Fitting a Minibinder to a Staphylococcal Repressor

How does a small helical protein grip a surface that water already suits? This site on a Staphylococcus repressor protein is largely polar, with glutamates, histidines and serines around a few nonpolar side chains. Each polar group that a binder covers gives up water and needs a well-placed partner in return.

Target sequence: MYHHSQIKHVSKFFKVLSDENRLRMMLLLLEEPCSVGHISHTLKLSQSAVSHQLKLMREHHLVIGNRSGKSMIYEISDHHVKTLINQTFTHLNHSEWEVDDNE

The starting minibinder has 77 residues and meets the site with two helices: MSELEEEEERFERAVRNNARELREKAEEYDRLLARVRSPEDRRALRAAIEEALRNGRSNVAYLEGRLRRIRRARAAS

Folding the sequences together gives this model.
Amino acid sequence: MYHHSQIKHVSKFFKVLSDENRLRMMLLLLEEPCSVGHISHTLKLSQSAVSHQLKLMREHHLVIGNRSGKSMIYEISDHHVKTLINQTFTHLNHSEWEVDDNE
Amino acid sequence: MSELEEEEERFERAVRNNARELREKAEEYDRLLARVRSPEDRRALRAAIEEALRNGRSNVAYLEGRLRRIRRARAAS
């Protein structure tokens, strides 16, 4: 019982969430509201790249933005996104994943 | 932990981190400005620095305002 349009929206949501840099930004936003500058500094990414990714994430309802003077402060859109991400990490931790696959 | 308590902790971190970064940037900008010899370039750089620091102070003030409202909401519950 889900409509075709709901399935499409959920699929797009996961596609946006699946990029490693966007996931890193989401994890930071779970801990604190962030400006583009703070994310850029913390993740060592250009402000241009961060700004473009945040706009994409905002368009797909992963984050919200609030204007602060001439800049934007971003937050996770709601607690459901936080719960999804946290439970995904919990699930994968039960599989005893090792982080050294690329070393 | 309640949603308001988690939200307070998130905004406390944001205030702390943004204030620290602003101080570090101000120190960095002082060093950069000291290295510029051209009076014209020095004036342009100083203007850009002042704008960046003003934006940073505005971000901290915004976050502090949100934190104050969260704390009032928690005190009223």

All structures and outcomes here come from a model's predictions, and none was measured. Each step makes its changes in the incumbent, the best binder so far.

Step 1. Binder E6 forms a salt bridge with target K82, A14 rests on target P33, and E21 lies against target H38 and H41, hydrogen-bonding to H38. What does E6D/A14N/E21H do?

Prediction: Binding is expected to weaken greatly, and the model cannot place the binder reliably. Shortening one acid, removing another or crowding the proline could each be responsible.

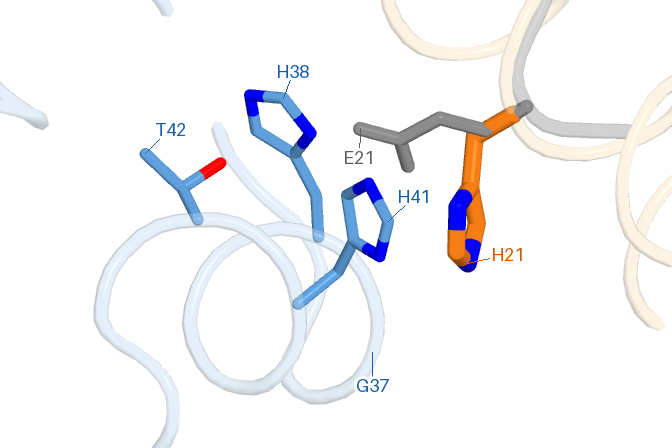
E21H overlaid on the earlier pose near target H38 and H41, with the old side chain gray, the new one orange and target residues blue. These views use one predicted model apiece and draw its polar contacts as dashes; the text follows the consensus of the predictions, so the two can differ.

Step 2. Binder Y62 lies across target N66, S68 and I73. How does E21L/Y62A fare, removing this ring and the acid beside the target histidines?

Prediction: This is a far poorer predicted binder, with no dependable pose. Leucine's side chain cannot hydrogen-bond, and alanine probably leaves the tyrosine's patch uncovered.

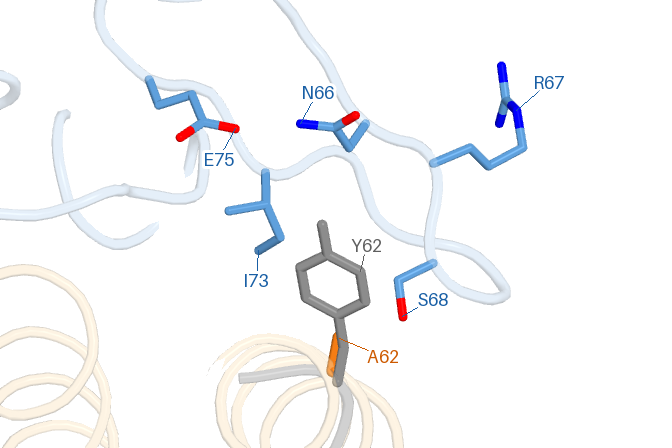
Y62A beside target N66, S68 and I73.

Step 3. Binder F11 sits on target P33. What follows from F11Y/E21D, which adds a hydroxyl there and shortens the acid facing target H38?

Prediction: Predicted affinity falls, and the placement becomes uncertain. Even conservative changes may upset a contact's reach or polarity.

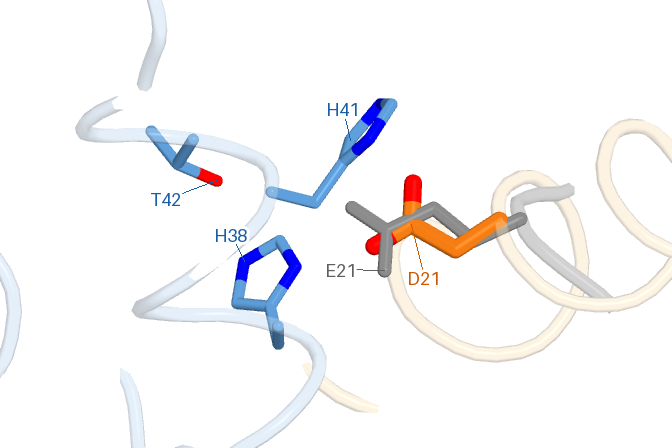
E21D beside target H38, H41 and T42.

Step 4. Binder R13 hydrogen-bonds to the backbone of target E31, and R66 pairs with target E75. What if both, along with E21, turn aromatic in R13Y/E21F/R66Y?

Prediction: The changes are predicted to weaken binding, and no clear pose emerges. The rings presumably fail to repay the lost polar contacts.

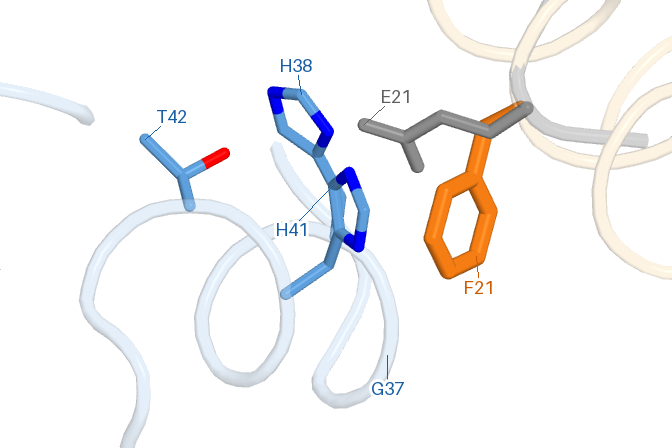
E21F overlaid on the earlier pose near target H38 and H41.

Step 5. Binder N18 grazes target S35 and H38, A47 has no steady partner, and N59 hydrogen-bonds to target S68 and S71 while touching I73. Where does N18F/A47E/N59W lead?

Prediction: Predicted binding is much weaker, without a trustworthy pose. Tryptophan may be too bulky for the space beside the serines.

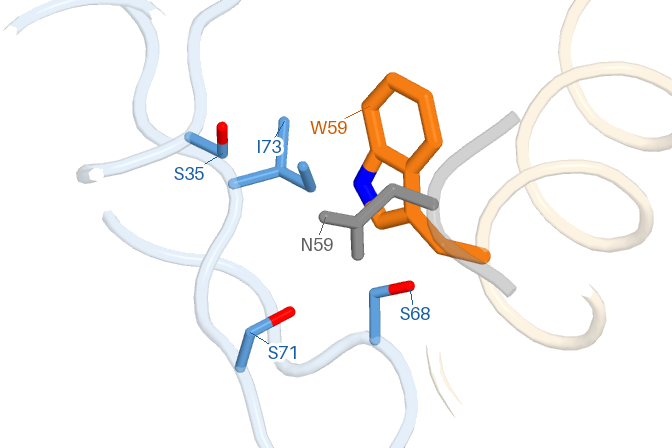
N59W overlaid on the earlier pose near target S68, S71 and I73.

Step 6. The starting design is still the incumbent. Its E7 lies near the like-charged target E75, N17 touches and hydrogen-bonds to target E32, and N18 only skims the surface. What comes of E7Q/N17S/N18H?

Prediction: Predicted affinity rises sharply, and this becomes the incumbent. H18 nestles against target C34 and H38 and hydrogen-bonds to the backbone of target S35. S17 keeps the bond to target E32, and Q7 removes a likely repulsion, though binder L63 eases off target P33. Better packing and charge relief may both contribute.

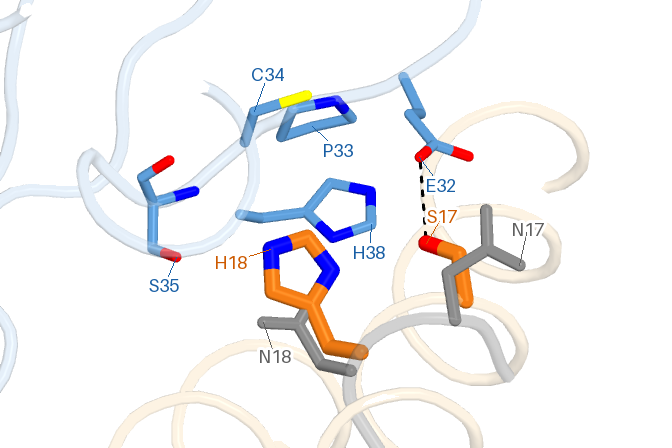
N18H and N17S beside target E32, C34, S35 and H38.

Step 7. Binder A14 rests on target P33, while L63 now just brushes target P33 and I73. How do the larger side chains of A14N/L63F do?

Prediction: They make a much poorer predicted binder that the model cannot seat. Both variants containing A14N lose, hinting at little room beside the proline.

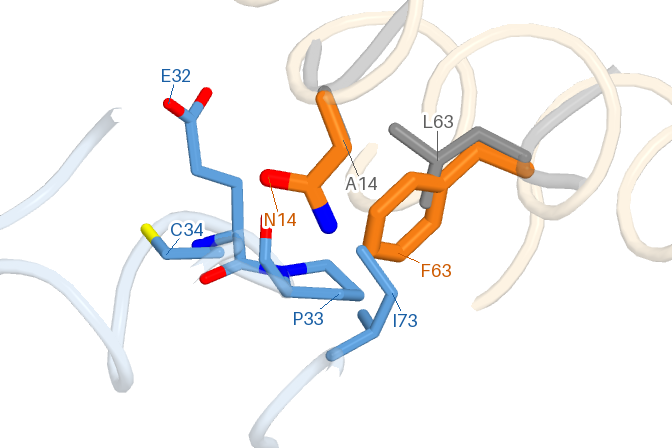
A14N and L63F overlaid on the earlier pose near target P33 and I73.

Step 8. In the incumbent, K25 leans on target H41, and A47 still lacks a partner. What is the effect of K25E/A47E?

Prediction: Predicted binding is weaker. Neither glutamate makes a lasting contact, and new hydrogen bonds from binder A14, H18 and N59 do not compensate. The lost lysine packing or the added negative charge may be the cost.

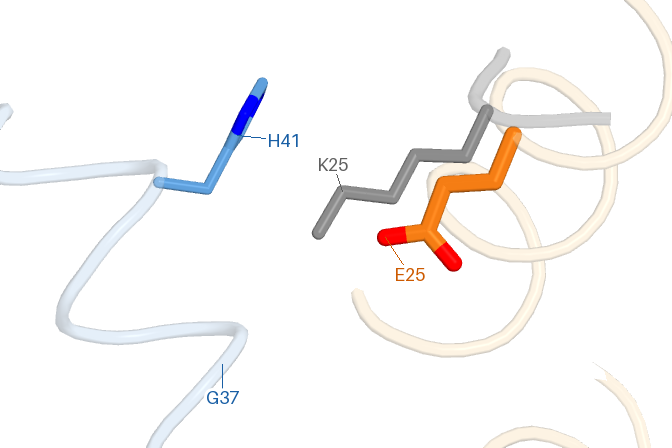
K25E beside target G37 and H41.

Step 9. Binder S17 bonds to target E32, and H18 to the backbone of target S35. What happens when S17L/H18V makes both nonpolar?

Prediction: Predicted affinity falls steeply, leaving no reliable pose. A likely reason is that neither new side chain can supply those hydrogen bonds.

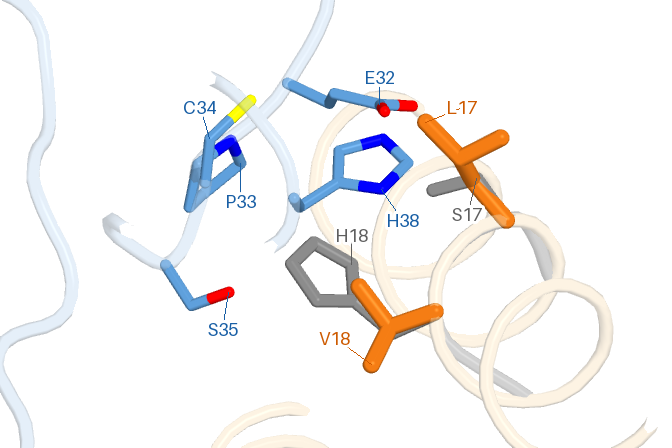
H18V and S17L overlaid on the earlier pose near target E32, S35 and H38.

Step 10. Binder H18 and E21 both press against target H38. How does the smaller, still polar pair H18N/E21D compare?

Prediction: It is predicted to weaken binding greatly. N18 hardly reaches target E32 and S35, while D21 keeps the bond to target H38 but loses its packing on the histidines. Polarity alone seems insufficient.

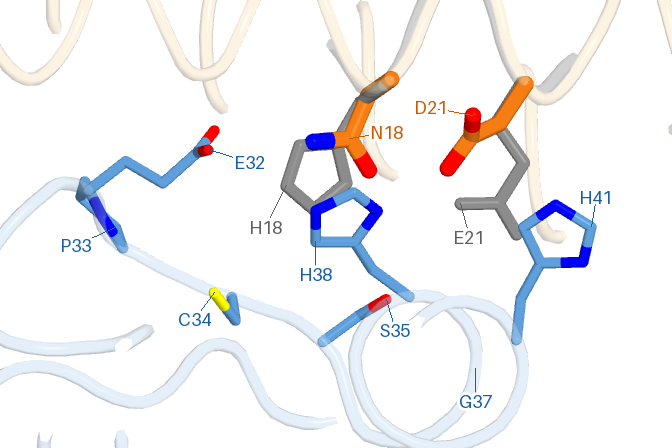
H18N and E21D beside target S35, H38 and H41.

Step 11. Binder H18 contacts target C34, S35 and H38, K25 touches target H41, and A44 has no steady contact. What does H18N/K25R/A44R bring?

Prediction: Predicted binding is far weaker. N18 again makes only glancing contact and R44 finds no partner, although R25 bonds to the backbone of target G37 and binder L63 returns to target P33. Losing H18, shared with the previous step, is the likeliest cause.

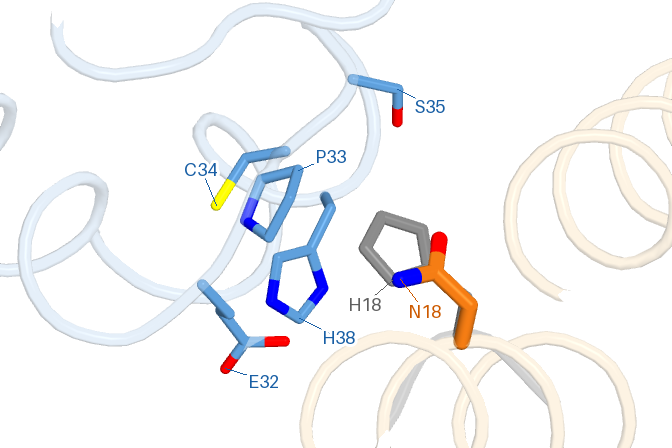
H18N beside target C34, S35 and H38.

Step 12. Binder E6 pairs with target K82, and N59 bonds to target S68 and S71. What results when E6Q/N59D removes one acid and adds another?

Prediction: This is a better predicted binder and the new incumbent. Q6 has no steady contact, and D59 keeps target S71 and I73 but loses S68. Meanwhile, binder R10 gains packing and a hydrogen bond with target H79, which may outweigh those losses. Neither change can be credited alone.

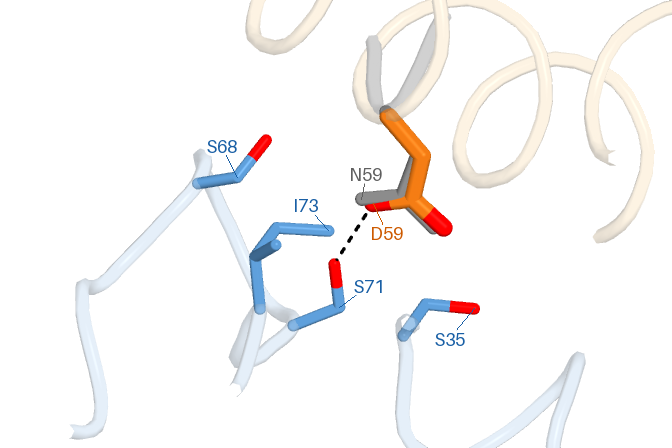
N59D beside target S68, S71 and I73.

Step 13. Binder R10 now holds target H79, E21 meets target H38 and H41, and S58 bonds to target S68 through both backbone and side chain. How does R10Q/E21Y/S58G fare?

Prediction: Predicted affinity falls. Q10 turns to target E31 and the L30 backbone, Y21 covers target G37, H38 and H41 and bonds to the G37 backbone, and G58 keeps only its backbone bond. Binder K25 also leaves target H41. The new contacts apparently repay less than the old ones gave.

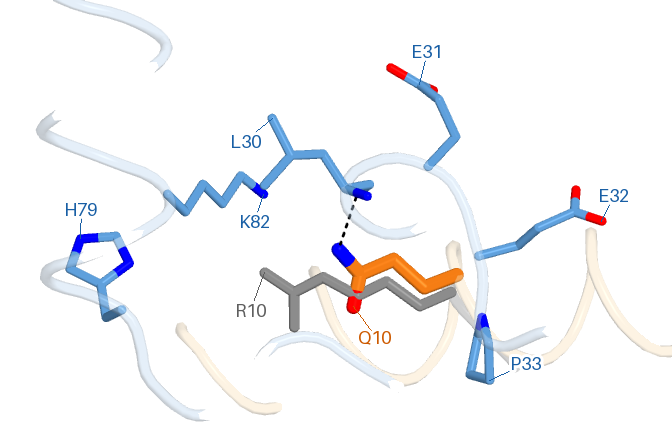
R10Q among target L30, E31 and H79.

Step 14. Binder E21 and K25 both touch target H41. What if E21N/K25Q makes them neutral?

Prediction: The result is a far poorer predicted binder. N21 bonds to target H38 and T42 and retains the histidine packing, but Q25 scarcely touches the target. The pose shifts, with binder R10 losing target H79 and binder R13 its packing on target E32. The charged pair may help position the whole helix.

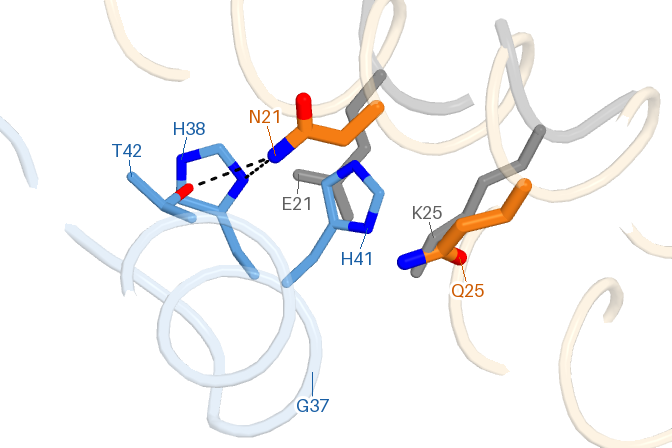
E21N and K25Q beside target H38, H41 and T42.

Step 15. Binder H18 bonds to the backbone of target S35, E51 forms a salt bridge with target K70, and L63 grazes target P33 and I73. What follows from H18F/E51Y/L63M?

Prediction: Predicted affinity falls heavily, and the pose is unresolved. Phenylalanine offers a ring without histidine's hydrogen bond, and tyrosine cannot form the salt bridge, so either may be at fault.

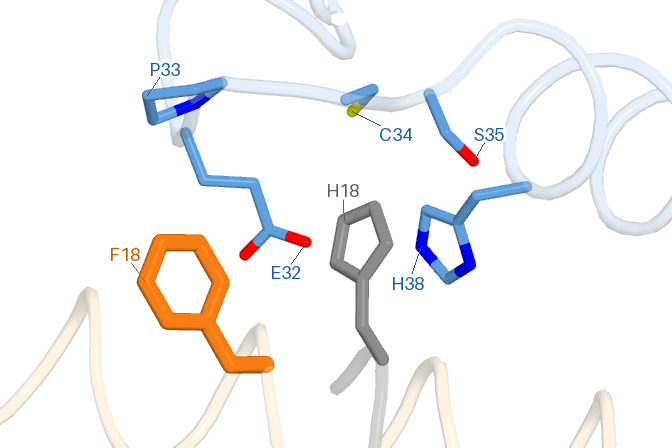
H18F overlaid on the earlier pose near target C34, S35 and H38.

Step 16. Binder S17 bonds to target E32, and D59 meets target S71 and I73. Where does S17N/D59Y lead?

Prediction: It is predicted to weaken binding severely, with no convincing placement. Asparagine 17 fits in the starting design, so suspicion falls more on bulk at position 59, as with tryptophan earlier.

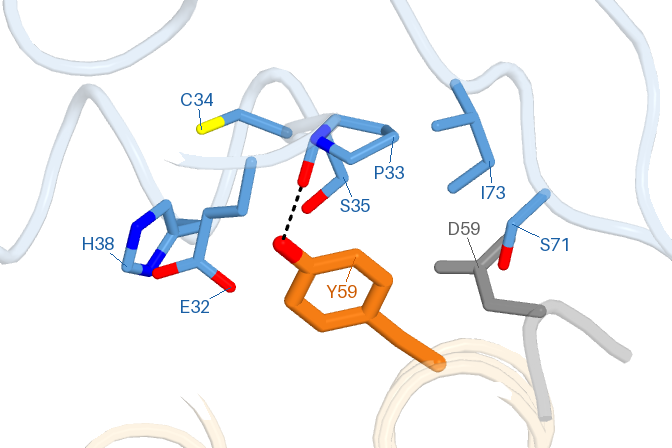
D59Y beside target S35, S71 and I73.

Step 17. Binder E21 bonds to target H38, and R66 pairs with target E75. What do the two glutamines of E21Q/R66Q do?

Prediction: Predicted binding is much weaker. Q21 keeps the histidine contacts and adds a bond to target T42, but Q66 has no steady partner. Binder R10 also loses target H79, and binder E51 its bridge to target K70. Charge at one or both changed positions may steady distant contacts.

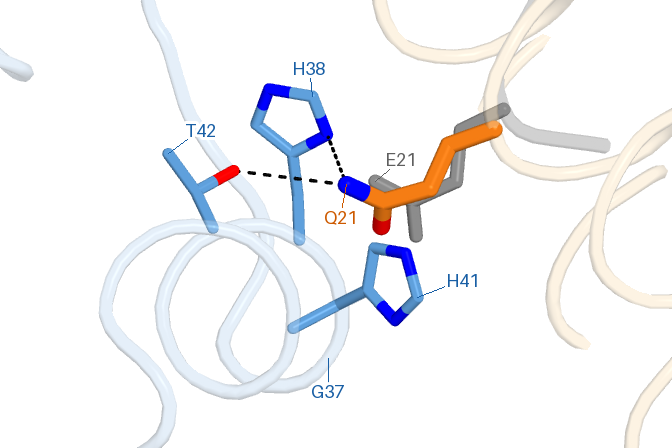
E21Q beside target H38, H41 and T42.

Step 18. Binder R13 meets target E31 and E32, E21 meets target H38 and H41, and D59 meets target S71 and I73. How does R13M/E21N/D59E compare?

Prediction: Predicted affinity falls a long way. No dependable pose reveals why, though methionine cannot make arginine's hydrogen bond, position 21 loses its charge, and glutamate may be too long at 59.

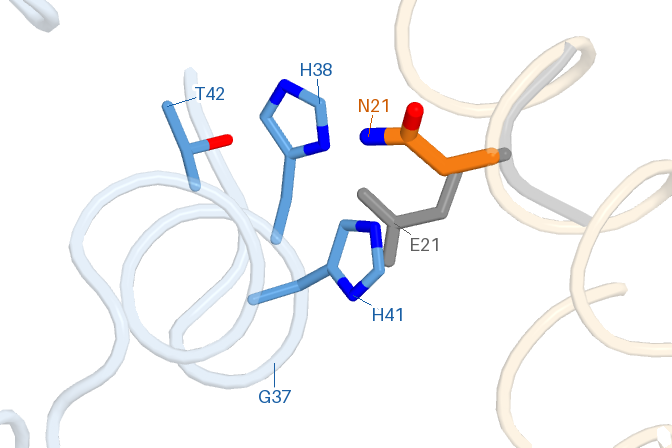
E21N overlaid on the earlier pose near target H38 and H41.

The best design is the incumbent from step 12, carrying E6Q/E7Q/N17S/N18H/N59D. It is a far better predicted binder than the start, and its interface is modelled with confidence.

Final sequence: MSELEQQEERFERAVRSHARELREKAEEYDRLLARVRSPEDRRALRAAIEEALRNGRSDVAYLEGRLRRIRRARAAS

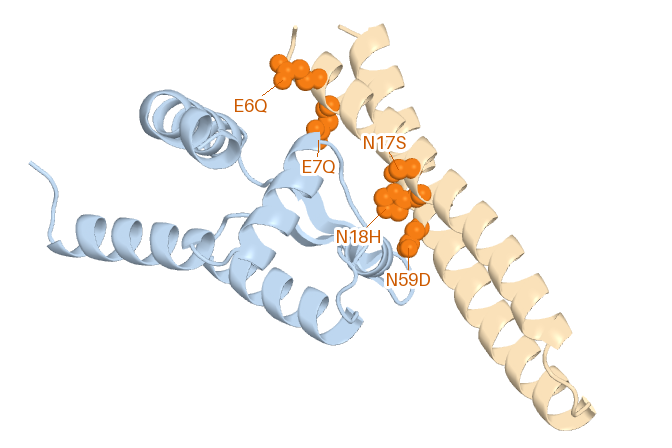
The whole final complex, with the target pale blue, the binder pale orange and side chains that differ from the start as orange spheres.

Because changes always come in groups, preferences at single positions remain inferences. On the binder's first helix, the predictions favor histidine at 18, which combines packing on target C34 and H38 with a bond to the S35 backbone. They favor glutamate at 21 and lysine at 25 beside target H38 and H41; every variant replacing E21 loses. Binder F11 and a small A14 cover target P33, S17 and R13 bond to target E32 and the E31 backbone respectively, and R10 reaches target H79. A neutral Q7 hydrogen-bonds to target E75, where an acid would face like charge.

On the second helix, the predictions favor short polar side chains at 58 and 59 against target S68 and S71, tyrosine at 62 over target I73, and salt bridges from binder E51 and R66 to target K70 and E75. They argue against bulk at 59, a larger residue at 14, and trading well-placed charges or hydrogen bonds for nonpolar surface.